Holding a Greasy Surface Edged with Charge: A Binder Against a PIN-Domain Protein

How does a small helical protein hold a surface where oily side chains sit right beside acidic and polar ones? Oily groups want to be covered by other oily groups, while charged and polar groups lose out if they are buried without a partner. The target here is a predicted nucleic acid-binding protein from Algoriphagus that contains a PIN domain. Every structure and every effect on binding described below comes from a computer model's scoring of the interface; nothing was measured in a laboratory.

The target chain: MVKIFLDTNVILDLLGKREPFYEDAKLFLNLHSNGLARLQIAESSLGNLYYLAFNVYKLEYSEFTLSEFITVCDILSAGKEVIYKSLNSNFKDKEDALQYYTALVNRCDFLITRDKKDFKYADEIPVISPKEFFAN
The starting binder, a 69-residue minibinder: QSEEEIKEKIEAAKHVLKNGDPKERRAFLRILRVAARTDPEEFKEFYEAVKKDPDFDPKEVDLIKNLMQ

Co-folded model of the target and the binder:
Amino acid sequence: MVKIFLDTNVILDLLGKREPFYEDAKLFLNLHSNGLARLQIAESSLGNLYYLAFNVYKLEYSEFTLSEFITVCDILSAGKEVIYKSLNSNFKDKEDALQYYTALVNRCDFLITRDKKDFKYADEIPVISPKEFFAN
Amino acid sequence: QSEEEIKEKIEAAKHVLKNGDPKERRAFLRILRVAARTDPEEFKEFYEAVKKDPDFDPKEVDLIKNLMQ
């Protein structure tokens, strides 16, 4: 089954219903429910996701909403080798590097992000926005 | 690839092609294109099952065939 990795910002678009981005982001939930894809998130991103959801955006009912979202996701582990690769990478944001290499070693088929420029050194997995993923 | 996995893929394809909105159908075809490139032999088994299923019309069969090039 196709493995679709969601970056932290796409997850926040879903959880916070952030328009206009939510309209395409929510369609990944449909792909999962129809058995077309498995949604992937990095375990290493959960701390950042918690901080952003609870402290920065302060999403109402975030504990419940996040718990339900995690139920439909595969949580991917990174390991020491992934951490070394991310730190030694050319990525300007090492958190983005950590997401990318986590997706790579877990053989994800797509990395979904609105900020493709942040992933310009990611050349082994298709990097595509939610809007582009659902376009012609 | 098991017979059950092929059957699940067939039912998902029927659902999306017959009842999915246009964005869902486009995403489905993108997913299938990746599957065809990633594991051509597994995808060929899926395609052969599509050919045999009477619920797929010839245009749908050709659409899936063209993903294999």

On the target, the site includes the leucines L27, L31 and L36 and the phenylalanines F133 and F134, with the acids D24 and D109 and the asparagines N30 and N34 close by. The starting binder has no pose the model trusts, so its contacts can't be stated. It is the first working design, and each mutant is compared with whichever design holds that place at the time.

1. Could you let me know whether changing R to K at position 26, R to Y at position 30 and I to L at position 31 is likely to hurt the interaction with the target? All three residues lie on the binder's second helix, and what the old ones touch is unknown.
Result: Yes, it likely hurts it; predicted binding is worse, and the working design stays. The new pose is no more trustworthy than the old. K26 keeps the positive charge and L31 stays oily, while Y30 gives up a charge, but three edits made together can't be told apart.

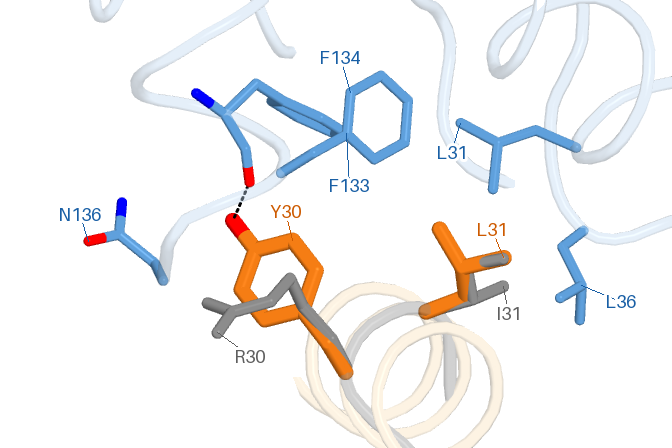
Close-up of R to Y at position 30 and I to L at position 31, old side chains gray (the old binder laid onto the new pose) and new ones orange, with target residues L31, L36, F133, F134 and N136 in blue. Dashes in these pictures mark polar contacts in a single prediction; the description keeps to bonds found in a majority of the models.

2. Classify the effect of K to Q at position 23 on predicted binding: increased, decreased or unchanged? K23 sits near the start of the second helix, its partners still unresolved.
Result: Decreased, according to the model, so the edit is not kept. Q23 has no reliable contacts either. Glutamine is polar but uncharged, so the likely loss is lysine's positive charge, which could matter on a surface that carries acids.

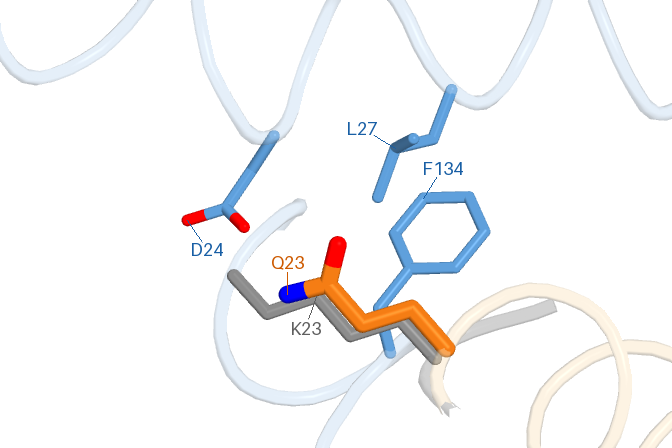
Close-up of K to Q at position 23, with target residues D24, L27 and F134.

3. A simple question: after K to P at position 23, A to P at position 27 and R to N at position 30, does the predicted binding go down? Again the second helix is edited, and again the old contacts are unknown.
Result: Yes, it is expected to go down, and the working design is unchanged. No trusted contacts appear. Proline lacks the backbone hydrogen that helices use to hold themselves together, so a strained helix is one possible reason, though the edit at position 30 came along too.

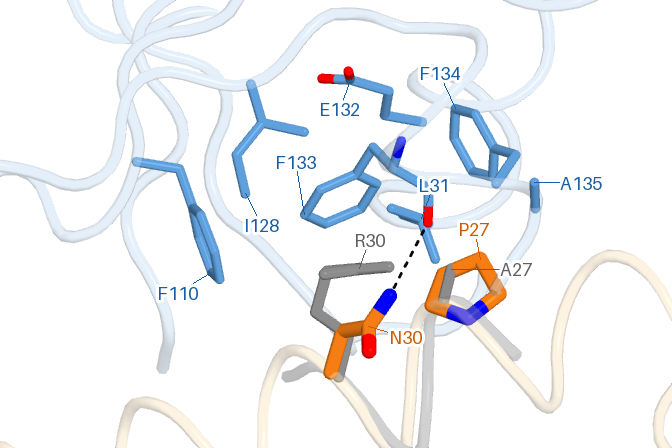
Close-up of R to N at position 30 and A to P at position 27, with target residues L31, F110, I128, E132, F133, F134 and A135.

4. Tell me plainly whether I to F at position 31 helps or harms the predicted binding. I31 is an oily residue in the middle of the second helix, and its neighbors on the target are not yet clear.
Result: Harms, by the model's estimate; the edit is dropped. F31 is oily as well, so oiliness alone doesn't settle the matter. The larger aromatic ring may simply be too big for the space, but no reliable pose confirms this.

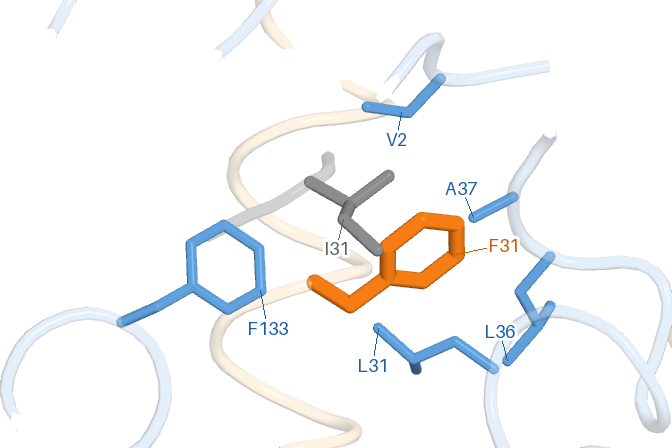
Close-up of I to F at position 31, with target residues V2, L31, L36, A37 and F133.

5. Following R to F at position 30, how does the mutant compare with the working design in predicted binding? R30 is a long, positively charged residue on the second helix, with contacts still undefined.
Result: It is predicted to bind worse than the reference, which remains in place. F30 has no dependable contacts. Phenylalanine offers neither a charge nor a polar group on its side chain, and that loss is the likeliest reason.

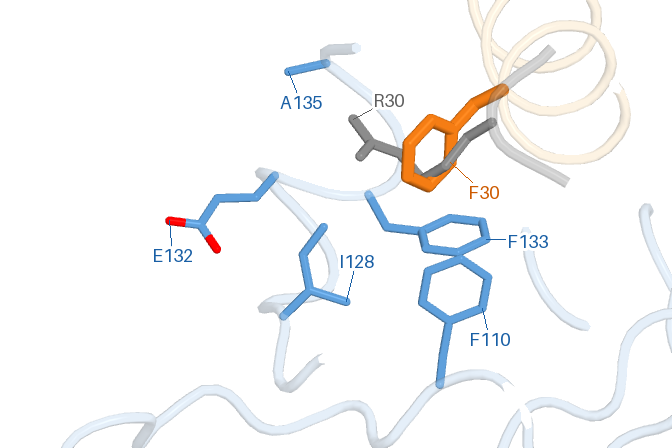
Close-up of R to F at position 30, with target residues F110, I128, E132, F133 and A135.

6. Is R to I at position 30 likely to hurt the interaction? The same arginine is replaced, this time by an oily residue without a ring.
Result: Yes, the model expects it to hurt, and the edit goes no further. The contacts of I30 are as uncertain as those of R30. Isoleucine also lacks charge and polarity, so the same inference fits.

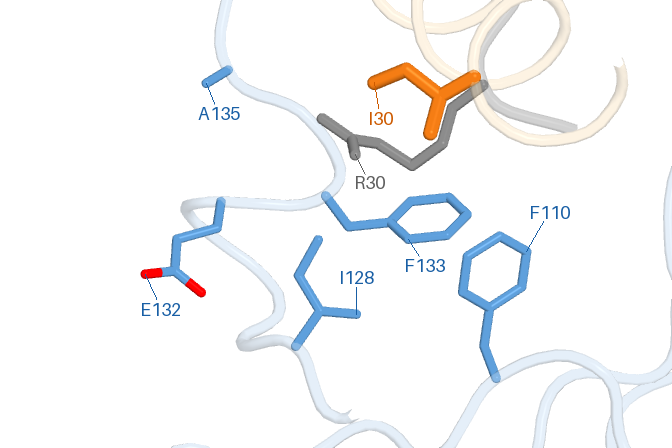
Close-up of R to I at position 30, with target residues F110, I128, E132, F133 and A135.

7. How would you classify R to Y at position 30, now made alone: predicted binding increased, decreased or unchanged? The arginine's partners remain unknown.
Result: Decreased in the prediction, with the working design kept. Y30 has no trusted contacts. Tyrosine does bring a hydroxyl group, so some polarity is evidently not enough; the missing positive charge is a plausible cause.

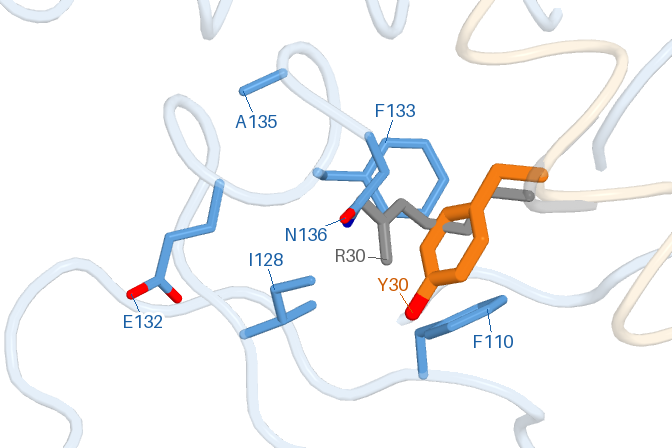
Close-up of R to Y at position 30, with target residues F110, I128, E132, F133, A135 and N136.

8. And after T to I at position 38, does the predicted binding go down? T38 lies toward the far end of the second helix, with no contact that can be named.
Result: No, it is predicted to stay level, and the edit is not carried forward. I38 has no dependable contacts, so the model offers no explanation for the near tie.

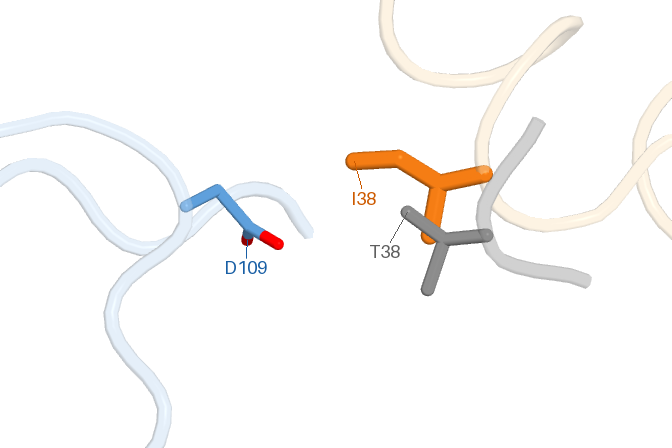
Close-up of T to I at position 38, with target residue D109.

9. Does K to E at position 23 help or harm the predicted binding? This lysine was replaced by a neutral residue earlier; here its charge is reversed.
Result: It harms, in the model's view, and the working design stands. E23 has no resolved partner. Both the neutral and the negative replacement are predicted to be worse, which fits a need for positive charge here.

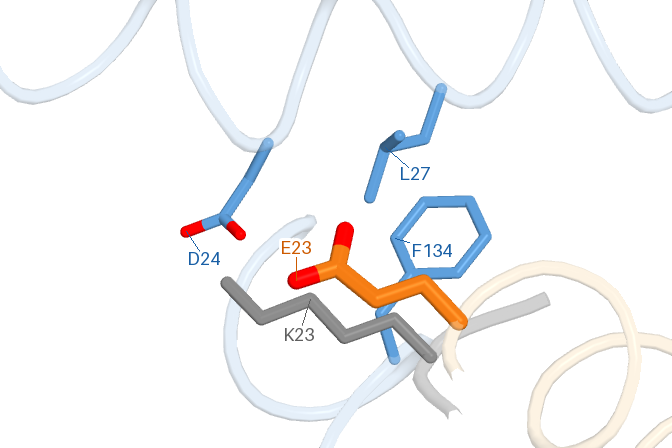
Close-up of K to E at position 23, with target residues D24, L27 and F134.

10. With R to N at position 26, how does the mutant compare with the working design? R26 is on the second helix, its contacts undefined.
Result: It is predicted to bind far better, and it becomes the new working design. Contacts can now be read with confidence: N26 hydrogen-bonds to the backbone of the target's F134 and rests against A135 and N136. A short, uncharged polar side chain probably suits this stretch better than a long charged one.

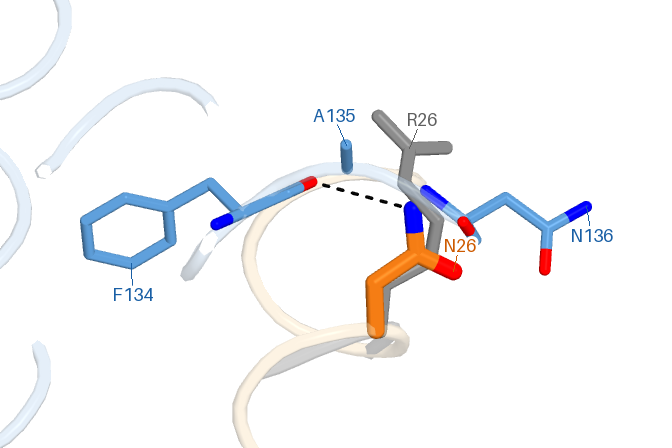
Close-up of R to N at position 26, with target residues F134, A135 and N136.

11. Is F to L at position 28 likely to hurt the interaction? F28, on the second helix, lies against the target's L36.
Result: No, it should actually help: predicted binding is better, and the edit is carried forward. L28 still covers L36, and N26 now also touches the target's F134. Perhaps the smaller oily side chain fits with less crowding.

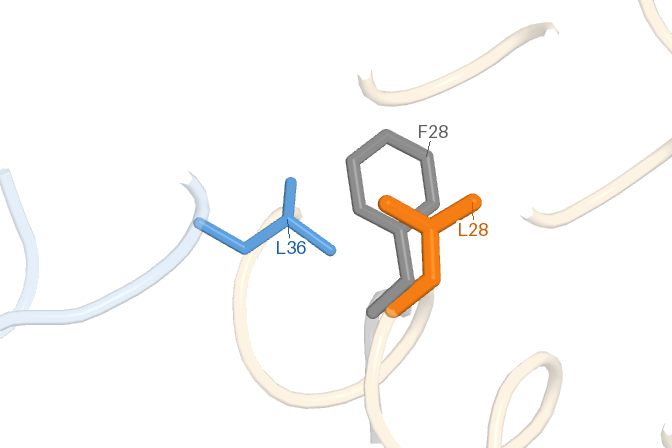
Close-up of F to L at position 28, with target residue L36.

12. Classify E to Y at position 24: is predicted binding increased, decreased or unchanged? E24 hydrogen-bonds to the target's N30.
Result: Decreased, says the model, and the edit is left out. Y24 keeps a hydrogen bond to N30 and adds packing against L27 and N30. Elsewhere, however, the binder's H15 loses its hydrogen bond to the target's N34, and N26 loses its packing on F134. The larger side chain may disturb these neighbors.

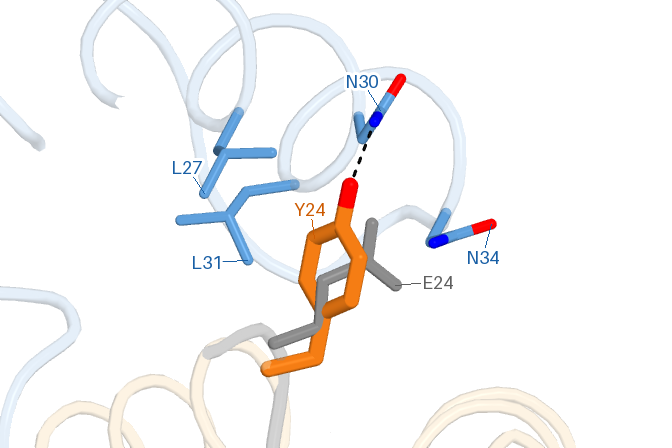
Close-up of E to Y at position 24, with target residues L27, N30, L31 and N34.

13. Does the predicted binding go down after A to F at position 12? A12 is a small residue on the first helix, touching the target's L36.
Result: Yes, and by a wide margin in the prediction; the working design is retained. F12 reaches both N34 and L36, yet H15 loses its hydrogen bond to N34 and R30 its contact with I128. The ring is probably too bulky for a place that alanine fills.

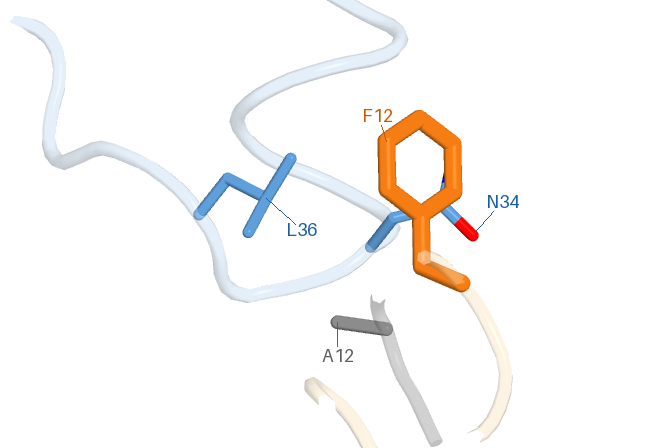
Close-up of A to F at position 12, with target residues N34 and L36.

14. Do H to N at position 15, N to H at position 26 and L to W at position 28 together help or harm the predicted binding? In the working design H15 hydrogen-bonds to the target's N34, N26 bonds to the backbone of F134 while touching F134, A135 and N136, and L28 covers L36.
Result: They harm it, the model predicts, and none is kept. N15 has no steady partner. H26 still touches A135 and N136 but bonds to the backbone of N136 instead, and W28 still covers L36. The lost bond at position 15 may contribute, but the three effects can't be separated.

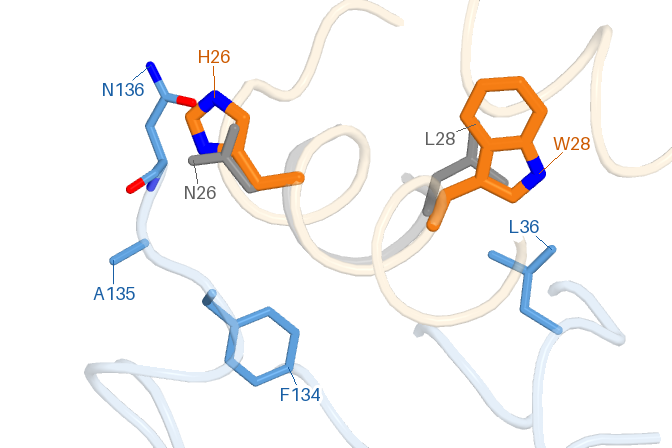
Close-up of N to H at position 26 and L to W at position 28, with target residues L36, F134, A135 and N136.

15. How does the mutant with A to G at position 27, I to V at position 31 and T to K at position 38 compare with the working design? A27 packs against the target's L31, F133 and F134; I31 covers V2, L31, L36 and F133; T38 has no lasting contact.
Result: It is predicted to bind better, and all three edits are carried forward. G27 keeps only slight contact with its old partners, while V31 holds all of its own. K38 forms a salt bridge with D109, packs against it, and hydrogen-bonds to the backbone of M1. A12 gains contact with N34 and V34 with V2, though H15 and E24 lose their hydrogen bonds to N34 and N30. Opposite charges meeting at D109 may help, but no single edit can be credited.

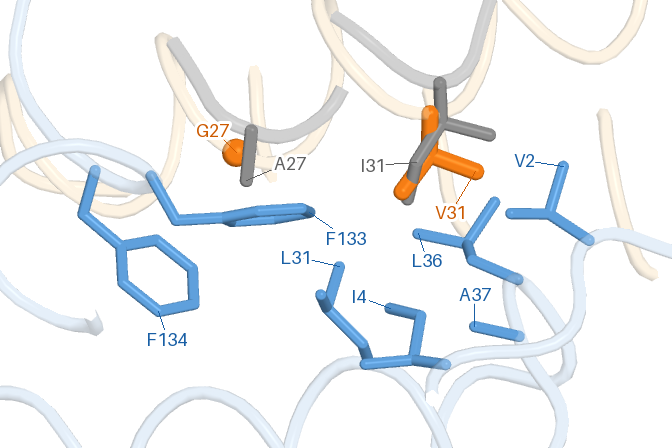
Close-up of I to V at position 31 and A to G at position 27, with target residues V2, I4, L31, L36, A37, F133 and F134.

16. Are V to D at position 16, K to R at position 23 and V to E at position 31 likely to hurt the interaction? V16, on the first helix, only grazes the target's N34. K23 forms a salt bridge with D24 and packs on L27 and F134, and V31 covers V2, L31, L36 and F133.
Result: Yes, severely, by the model's prediction, and the working design stays. D16 makes only marginal contact with L31 and N34. R23 keeps K23's contacts and adds a hydrogen bond to the backbone of the target's E23. E31 touches just L31 and A37, and A12 and L28 both lose L36. A charge placed among oily residues is a likely factor, though the edits were not tested apart.

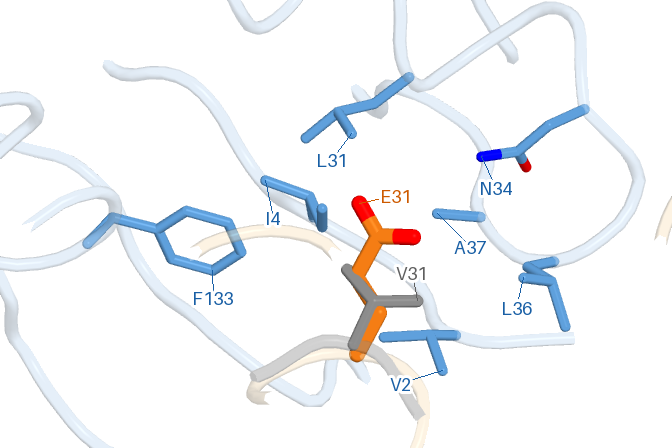
Close-up of V to E at position 31, with target residues V2, I4, L31, N34, L36, A37 and F133.

The best design overall is the mutant from paragraph 15, predicted to bind far better than the starting binder, with an interface the model places confidently.
The final binder: QSEEEIKEKIEAAKHVLKNGDPKERNGLLRVLRVAARKDPEEFKEFYEAVKKDPDFDPKEVDLIKNLMQ

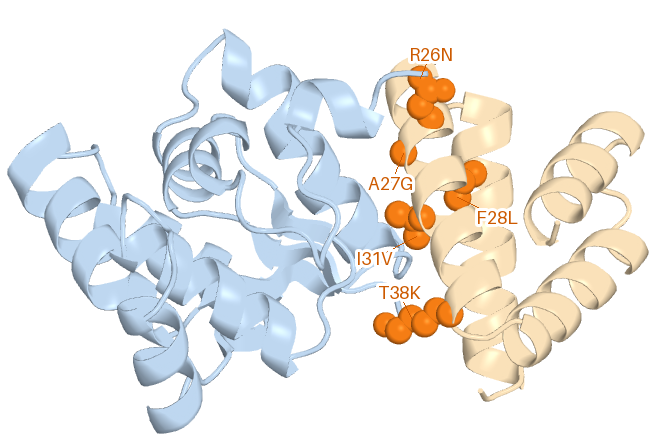
The whole final complex, target pale blue and binder pale orange, with the side chains that differ from the start shown as orange spheres.

What does this target want from a binder? The predictions favor a second helix that carries most of the interface. Position 30 wants arginine: it packs on F110, I128 and F133 and hydrogen-bonds to the backbone of E132, F133 and A135, and every replacement tried there, alone or in company, was predicted to be worse. Position 23 wants a positive charge to face D24; lysine is favored, and arginine keeps the salt bridge but was never tried alone. Position 26 suits asparagine, which meets the backbone of F134.

Oily contacts need the right size. Leucine at 28 is favored over phenylalanine for covering L36, and alanine at 12 over phenylalanine. Position 31 calls for a modest oily residue such as valine or isoleucine; phenylalanine there was predicted to be worse, and glutamate appeared only in a much weaker combination. V34, never varied, packs on V2, D109 and F110. Lysine at 38 looks promising opposite D109, though it arrived with two other edits.

What should be avoided? The predictions speak against removing the positive charge at 23 or 30 and against bulky rings at 12 or 31. They also give reason for caution about an acid at 31 and proline within the second helix, though both were seen only in combinations.